# Side-chain changes in a minibinder against a CDGSH iron-binding domain

A protein surface that mixes hydrocarbon side chains, exposed backbone and charged groups poses a problem of balance. A binder must cover the nonpolar parts without crowding them, and must compensate any polar group that it takes out of water. Here the surface belongs to an iron-binding zinc finger CDGSH type domain-containing protein from Percomorphaceae, and the binder is a helical protein of 94 residues. Every structure and binding outcome below is computed, and none is measured.

Target sequence: QRVRQNERSVQSRLQTTQPVPAARLPYRVKLTAGKLYAWCACGHSKKQPFCDGAHASKAPGIKPVRFTPDKDKAVLLCACKQTKNQPYCDGSGCNYINEVSLT

Starting binder: NLRKRMALIEARKMLIESARFLLKNIKNPKSREKLEIILDGIKIDLPNVSDEGQRQIYMFALLELMQFKDELSKKARKEFFKMKRRILETLRQV

Predicted complex (target, then binder):
Amino acid sequence: QRVRQNERSVQSRLQTTQPVPAARLPYRVKLTAGKLYAWCACGHSKKQPFCDGAHASKAPGIKPVRFTPDKDKAVLLCACKQTKNQPYCDGSGCNYINEVSLT
Amino acid sequence: NLRKRMALIEARKMLIESARFLLKNIKNPKSREKLEIILDGIKIDLPNVSDEGQRQIYMFALLELMQFKDELSKKARKEFFKMKRRILETLRQV
């Protein structure tokens, strides 16, 4: 009867392990077809944008996103960790107009 | 909306033109390598990205291109800044 409410309460406490932004600006990366990549979803990796294992201790419950591109391509990988299209930057929650205007 | 999508198509074309302008005017091989990667990225389709998300991604691409402004002659930099203003104007329509 209250399982969904209890799961939300537990999930709310687990949300203290939310991802942290690694940087404000996304990472432009040239990907190699067929190569396995592990994108850091938690924000704690010292090897951004890719996983170095830091999630296991610093953000339990957040796993890296593993992927293998089918073509060589230059992509934007999310740095703020807020994208809705992991691991790729989707521009959500971003506003670069000030940076472009000042530079 | 069709007008926003057309503005995004126009901005992408102008970003490609700007990247090619930079490649024509910059000789440093490391800079040219970075520019080719940026250009290849601008050409990638953005499925499942909202119009606002695409606008921000193209704003970032412009920011990436601006990294190279100080490698341009004074005349070429003036021309590049005209391109920058046109891209910004187009993206503000989104």

In the starting model, helix 3 of the binder makes most of the contacts. Its Ile57 lies against target Leu76, Cys89 and Asp90, its Phe60 against target Leu25, Pro26, Leu76 and Tyr96, and its Glu64 forms a salt bridge with target Arg28. Each mutant is built from the running best, initially this design, and only an improvement is carried forward.

## Glutamate in place of Ile57, arginine in place of Lys84

With these changes in place, the target is predicted to be engaged far worse than by the starting design. Ile57 covers target Leu76 and Cys89, while Lys84 hydrogen-bonds to the backbone of target Val100. The mutant has no reliable bound arrangement to inspect, but a carboxylate at position 57 would plausibly lose its hydration and repel target Asp90.

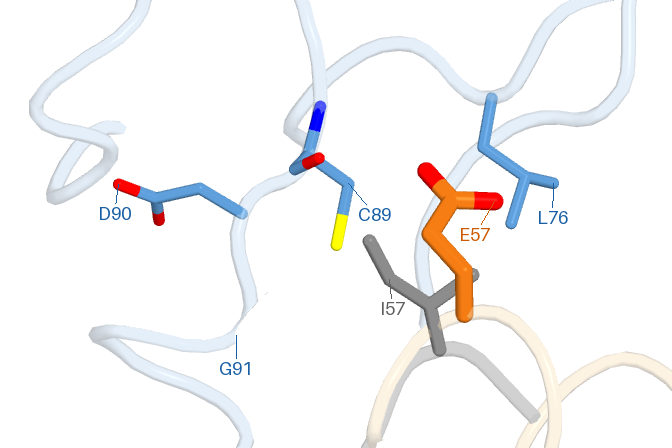
Glutamate (new, orange) in place of Ile57 (old, gray), with target Leu76, Cys89, Asp90 and Gly91 in blue. Dashes in these pictures mark polar contacts in a single prediction; the text goes by what most predictions agree on, which may be fewer bonds.

## Threonine in place of Ile37, tyrosine in place of Leu63

Owing to this pair, the modelled complex strengthens. On helix 2, Thr37 keeps isoleucine's contact with target Arg28 and adds Lys30. On helix 3, Leu63 touches target Glu99 and Val100, whereas tyrosine reaches Leu25, Ile97 and Leu102. Its broad ring suits these nonpolar partners and may explain the gain, although the changes are not separated here. Both enter the running best.

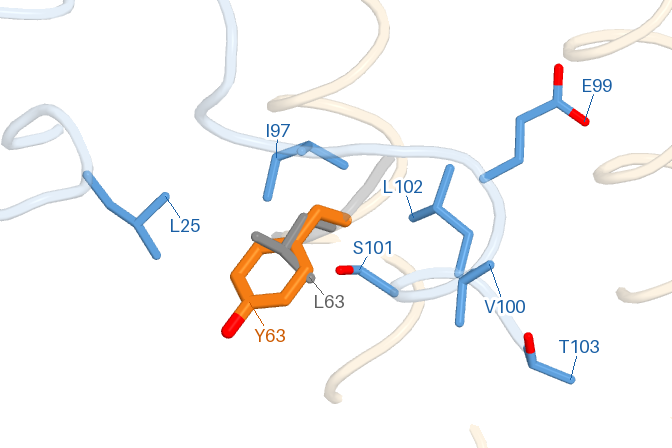
Tyrosine in place of Leu63, with target Leu25, Ile97 and Glu99 through Thr103.

## Tyrosine in place of Thr37, valine in place of Met59

Following these changes, the complex shows greatly impaired predicted binding. In the running best, Thr37 meets target Arg28 and Lys30, and Met59 extends across target Ile97, Asn98 and Leu102. Tyrosine may crowd the first site, or valine, short and poorly suited to helices, may underfill the second. The mutant cannot be placed dependably, so the cause remains open.

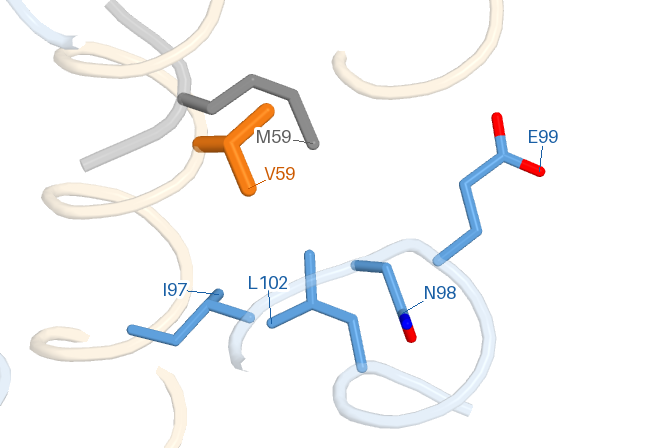
Valine in place of Met59, near target Ile97, Asn98, Glu99 and Leu102.

## Glutamate in place of Ile44, arginine in place of Lys82

Grafting this pair onto the running best improves its predicted grip on the target. Ile44, in a loop, only grazes target Lys73 and Ala74. Glutamate rests against Lys73 and forms a salt bridge with target Lys71, matching a negative charge to a basic patch. Position 82 on helix 4 makes no lasting contact with either side chain, so Glu44 is the likelier contributor. Both changes are carried forward.

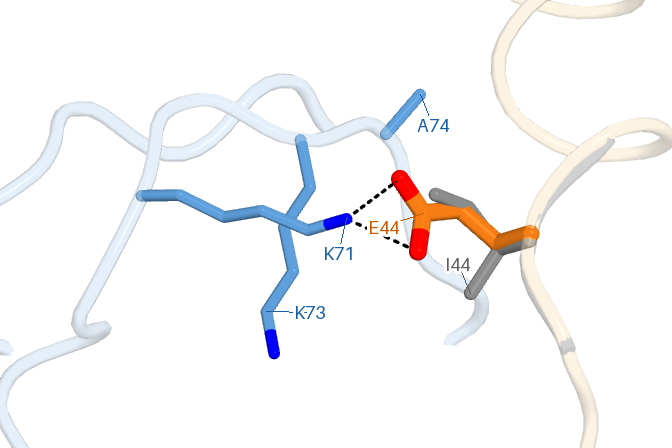
Glutamate in place of Ile44, near target Lys71, Lys73 and Ala74.

## Methionine in place of Asp40, valine in place of Met66

With both in place, the target is predicted to be engaged about as well as by the running best. Asp40 on helix 2 scarcely reaches target Ala74, whereas methionine lies along Asp72, Lys73 and Ala74. Val66 retains the contact with target Leu102, and binder Lys69 gains a hydrogen bond to the backbone of target Thr103. Losses may offset these gains, as binder Thr37 leaves target Lys30 and binder Met59 leaves target Leu102.

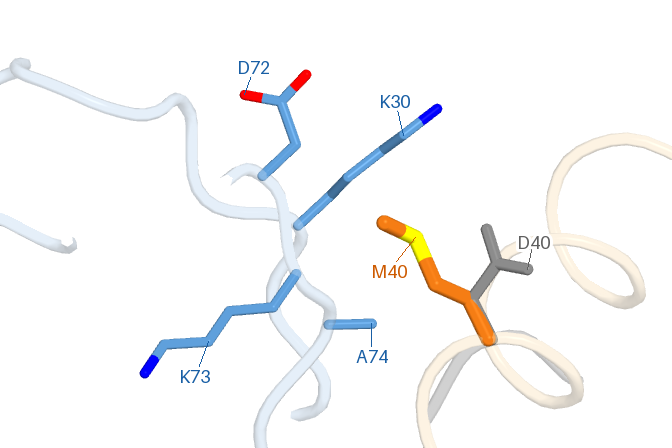
Methionine in place of Asp40, with target Lys30, Asp72, Lys73 and Ala74.

## Alanine in place of Gln54, valine in place of Met66

After these changes, the modelled complex stays about as strong as before. Neither glutamine nor alanine at position 54 holds a target contact. Val66 again meets target Leu102, and binder Lys69 again bonds to the backbone of target Thr103. A smaller nonpolar side chain therefore seems sufficient at position 66.

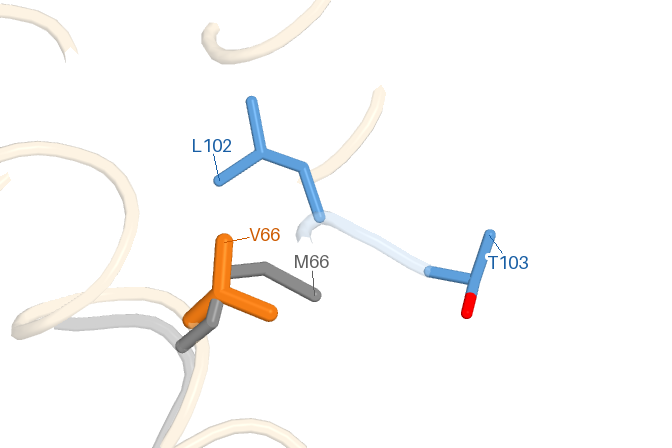
Valine in place of Met66, beside target Leu102 and Thr103.

## Aspartate in place of Glu44, tryptophan in place of Tyr63

Following this pair, the complex shows impaired predicted binding. Aspartate keeps the charge but is one methylene shorter; it loses the salt bridge to target Lys71 and only brushes Lys73 and Ala74. Trp63 retains tyrosine's target partners, Leu25, Ile97 and Leu102. Insufficient reach at position 44 is the simplest explanation, though the larger ring may also fit less well.

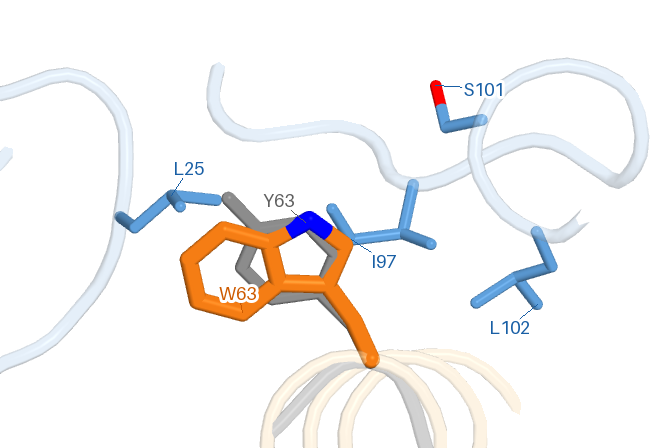
Tryptophan in place of Tyr63, with target Leu25, Ile97, Ser101 and Leu102.

## Aspartate in place of Ile38, threonine in place of Gln56

Grafting these onto the running best leaves its computed grip essentially unchanged. Position 38 remains at the fringe of target Arg28. Thr56 keeps glutamine's contact with target Gly91 and adds Cys94, while binder Arg92 loses its salt bridge to target Glu99. These differences may be minor, or may cancel.

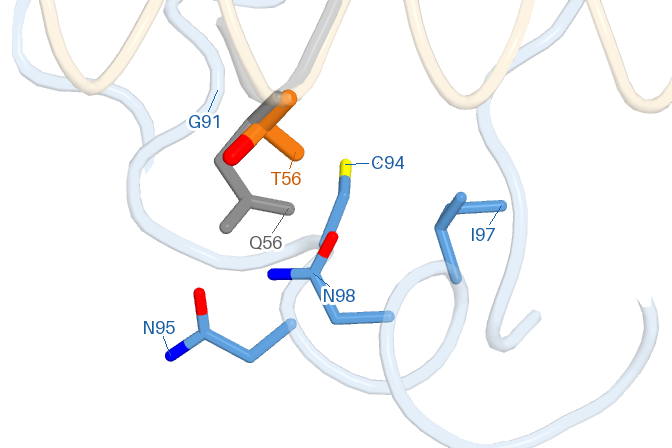
Threonine in place of Gln56, near target Gly91, Cys94 and Asn95.

## Tryptophan in place of both Phe60 and Leu88

With two tryptophans in place, predicted engagement is far worse than for the running best. Each keeps its predecessor's target partners: Leu25, Pro26, Leu76 and Ile97 for position 60, and Leu102 for position 88. However, binder Tyr63 loses target Leu25 and Ile97, and binder Arg92 loses target Glu99. Position 60 lies one helical turn from Tyr63, so the extra bulk may displace a useful neighbour.

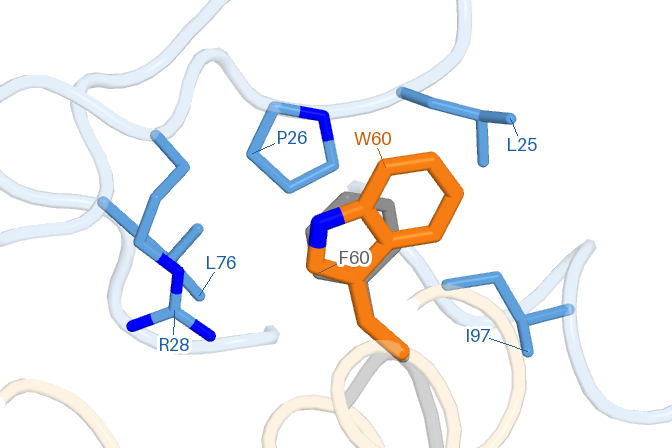
Tryptophan in place of Phe60, with target Leu25, Pro26, Arg28, Leu76 and Ile97.

## Leucine in place of Ile57, phenylalanine in place of Tyr63

Owing to these changes, the modelled complex weakens. Leu57 keeps target Cys89 and Asp90 but exchanges Leu76 for Gly91, and new contacts from binder Leu46 and Pro47 do not compensate. Phe63 touches the same residues as tyrosine. Isoleucine's branching may suit target Leu76 better, but a cost from removing the tyrosine hydroxyl cannot be excluded.

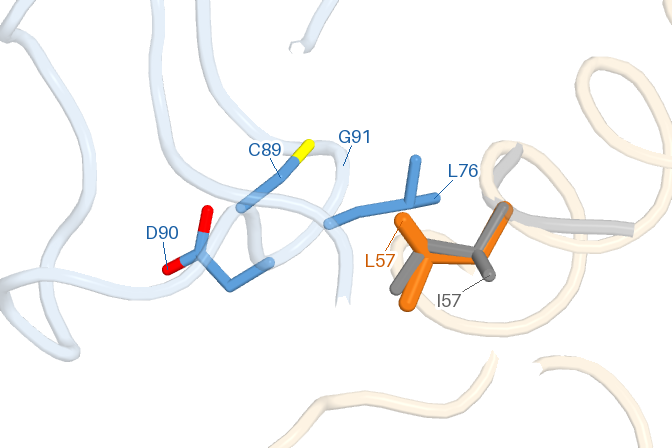
Leucine in place of Ile57, with target Leu76, Cys89, Asp90 and Gly91.

## Glutamate in place of Ile38, histidine in place of Met66

Following these changes, the complex shows impaired computed binding. Glu38 forms a salt bridge with target Arg28, which isoleucine hardly reaches, but binder Glu64 loses its own bridge to that arginine. The two carboxylates may be competing for one partner. His66 still meets target Leu102, although its polar ring is probably a poorer match than methionine or valine, and binder Met59 loses that leucine.

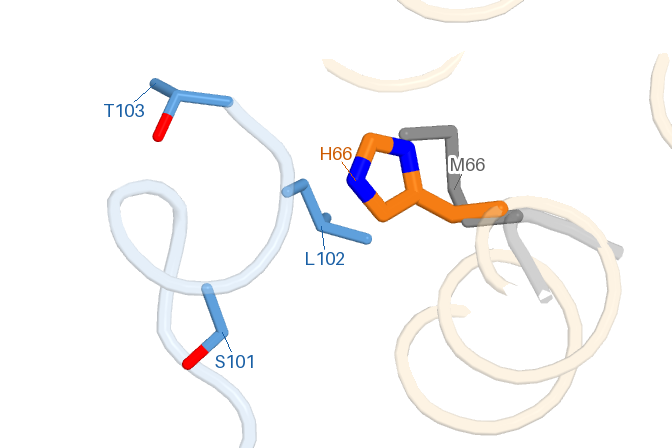
Histidine in place of Met66, beside target Ser101, Leu102 and Thr103.

## Tryptophan in place of Asp40, leucine in place of Gly41

Grafting this pair onto the running best greatly loosens its predicted grip. The original residues only skim the target. Trp40 now covers target Lys30 and Asp72 through Ala74, and Leu41 meets target Ala74, Val75 and Leu76. Helix 2 gains other contacts too, yet binder Ile57 loses target Leu76. The added bulk may wedge helix 3 out of position, so more contact need not mean a better fit.

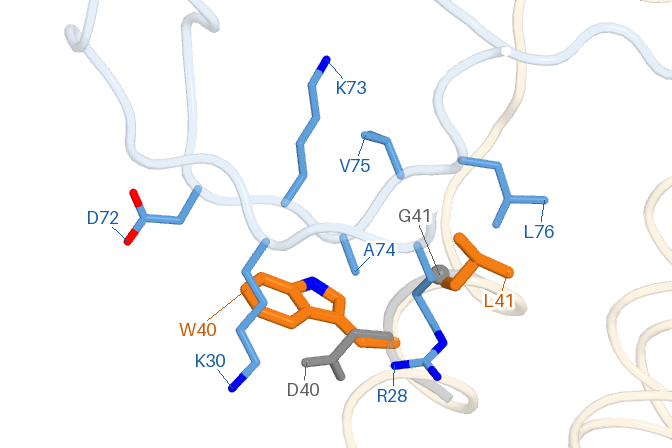
Tryptophan in place of Asp40 and leucine in place of Gly41, with target Arg28, Lys30 and Asp72 through Leu76.

## Arginine in place of Phe60, valine in place of Lys84

With these in place, the target is expected to be engaged far worse than by the running best. Arg60 hydrogen-bonds to the backbone of target Pro26, but loses Ile97 and puts a charge beside Leu25 and Leu76. On helix 4, valine cannot make lysine's hydrogen bond to the backbone of target Leu102, and binder Leu88 also loses that residue. Both charge burial and the release of helix 4 could contribute.

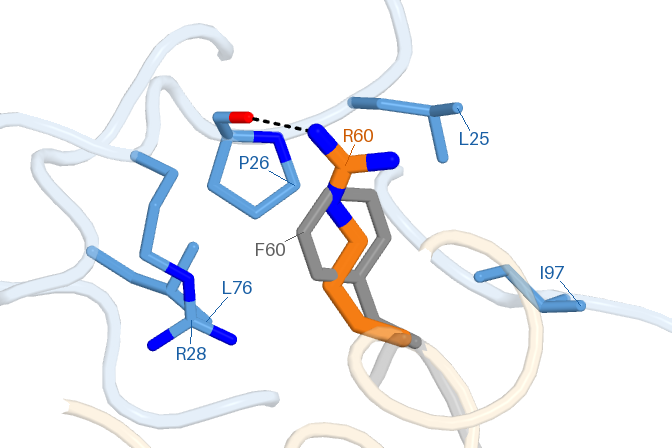
Arginine in place of Phe60, with target Leu25, Pro26, Arg28, Leu76 and Ile97.

## Arginine in place of Lys13, glutamate in place of Phe81

After these changes, the modelled complex holds about as before. Neither position 13 on helix 1 nor position 81 on helix 4 makes a persistent target contact in either design. This probably explains why even trading an aromatic ring for a charge has little effect.

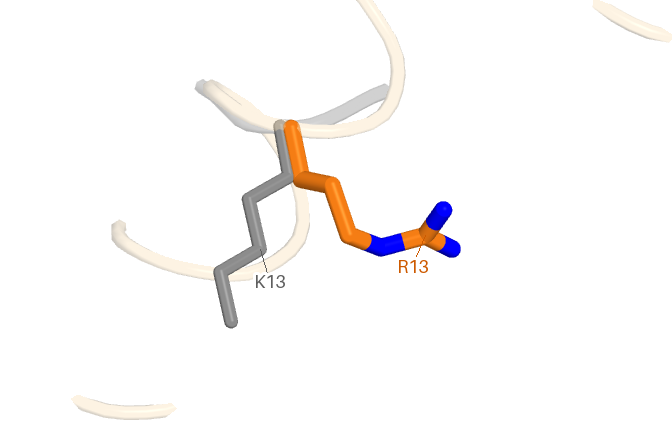
Arginine in place of Lys13, with no target residue close enough to be shown.

## Tryptophan in place of Met59, asparagine in place of Phe60

Following this pair, the complex shows severely impaired predicted binding. Met59 and Phe60 together cover much of the target's nonpolar patch, including Leu25, Leu76, Ile97 and Leu102. A small, polar asparagine would replace the phenyl ring poorly, and tryptophan may crowd its site. No trustworthy bound structure emerges to test either explanation.

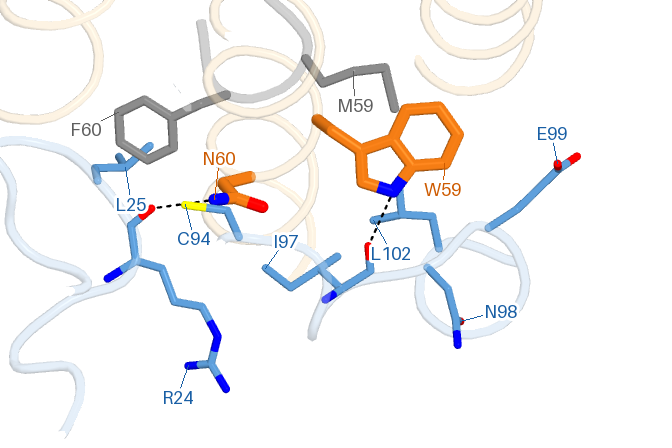
Tryptophan in place of Met59 and asparagine in place of Phe60, near target Leu25, Ile97, Asn98 and Leu102.

## Arginine in place of Ile57, tyrosine in place of Glu64

Grafting these onto the running best sharply loosens its computed grip. Arg57 bonds to the backbone of target Cys89 and stays beside Asp90, but gives up Leu76. Tyr64 touches target Arg28 and Leu76 and bonds to the backbone of Pro26, but cannot preserve the salt bridge. Binder Met66 also loses target Leu102. The new hydrogen bonds apparently fail to repay the lost packing and charge pairing.

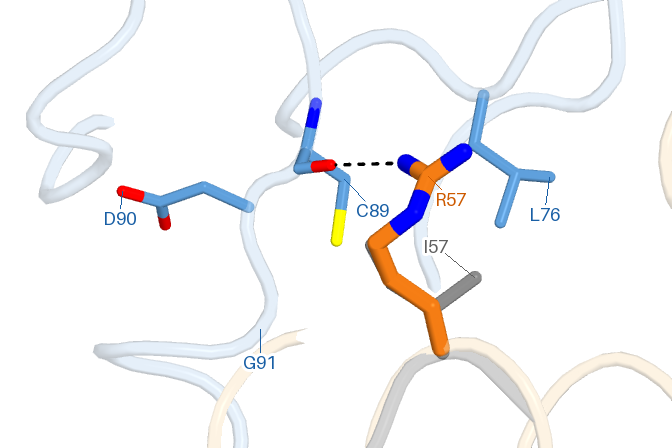
Arginine in place of Ile57, with target Leu76, Cys89, Asp90 and Gly91.

## Isoleucine in place of Thr37, tyrosine in place of Met59

With both in place, predicted engagement roughly equals that of the running best. Ile37 touches target Arg28 as well as Lys30. Tyr59 keeps target Leu102 but not Ile97 or Asn98, and binder Met66 loses Leu102. Methionine thus appears replaceable at position 59, and the tolerated return to Ile37 suggests that Tyr63 supplies the earlier gain.

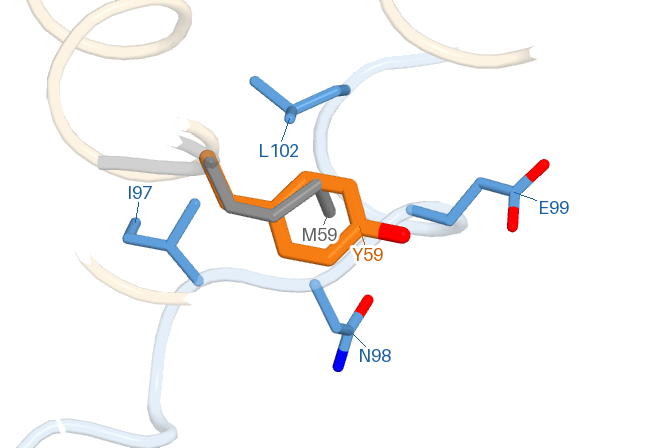
Tyrosine in place of Met59, near target Ile97, Asn98, Glu99 and Leu102.

## The resulting design and what the target favors

The overall best carries threonine in place of Ile37, glutamate in place of Ile44, tyrosine in place of Leu63 and arginine in place of Lys82. It is predicted to bind far better than the starting design, and its interface is modelled with confidence.

Final binder: NLRKRMALIEARKMLIESARFLLKNIKNPKSREKLETILDGIKEDLPNVSDEGQRQIYMFALYELMQFKDELSKKARKEFFRMKRRILETLRQV

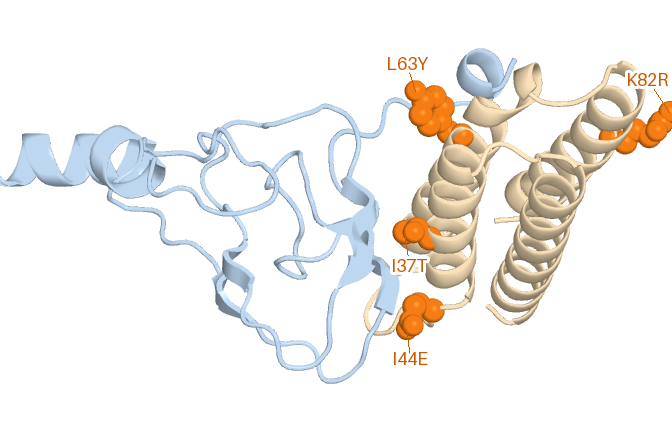
The whole final complex, with the target pale blue, the binder pale orange and the side chains that differ from the start as orange spheres.

Because every mutant carries two changes, preferences at single positions remain inferences. The predictions favor a closely fitted, largely nonpolar face on binder helix 3: isoleucine at 57 against target Leu76, phenylalanine at 60 against Leu25, Pro26, Leu76 and Ile97, and tyrosine at 63 against Leu25, Ile97 and Leu102. Binder Met59, Leu62, Met66 and Leu88 complete the packing around target Leu102, with tyrosine tolerated at 59 and valine at 66.

Around this core, the predictions favor polar side chains long enough to reach their partners: glutamate at 44 for target Lys71, glutamate at 64 for target Arg28, and lysine at 84 for the backbone of target Leu102. They disfavor charge at 57, polar or oversized residues at 60, combined bulk at 40 and 41, and new contacts that come at the expense of helix 3's hold on target Leu76 and Arg28.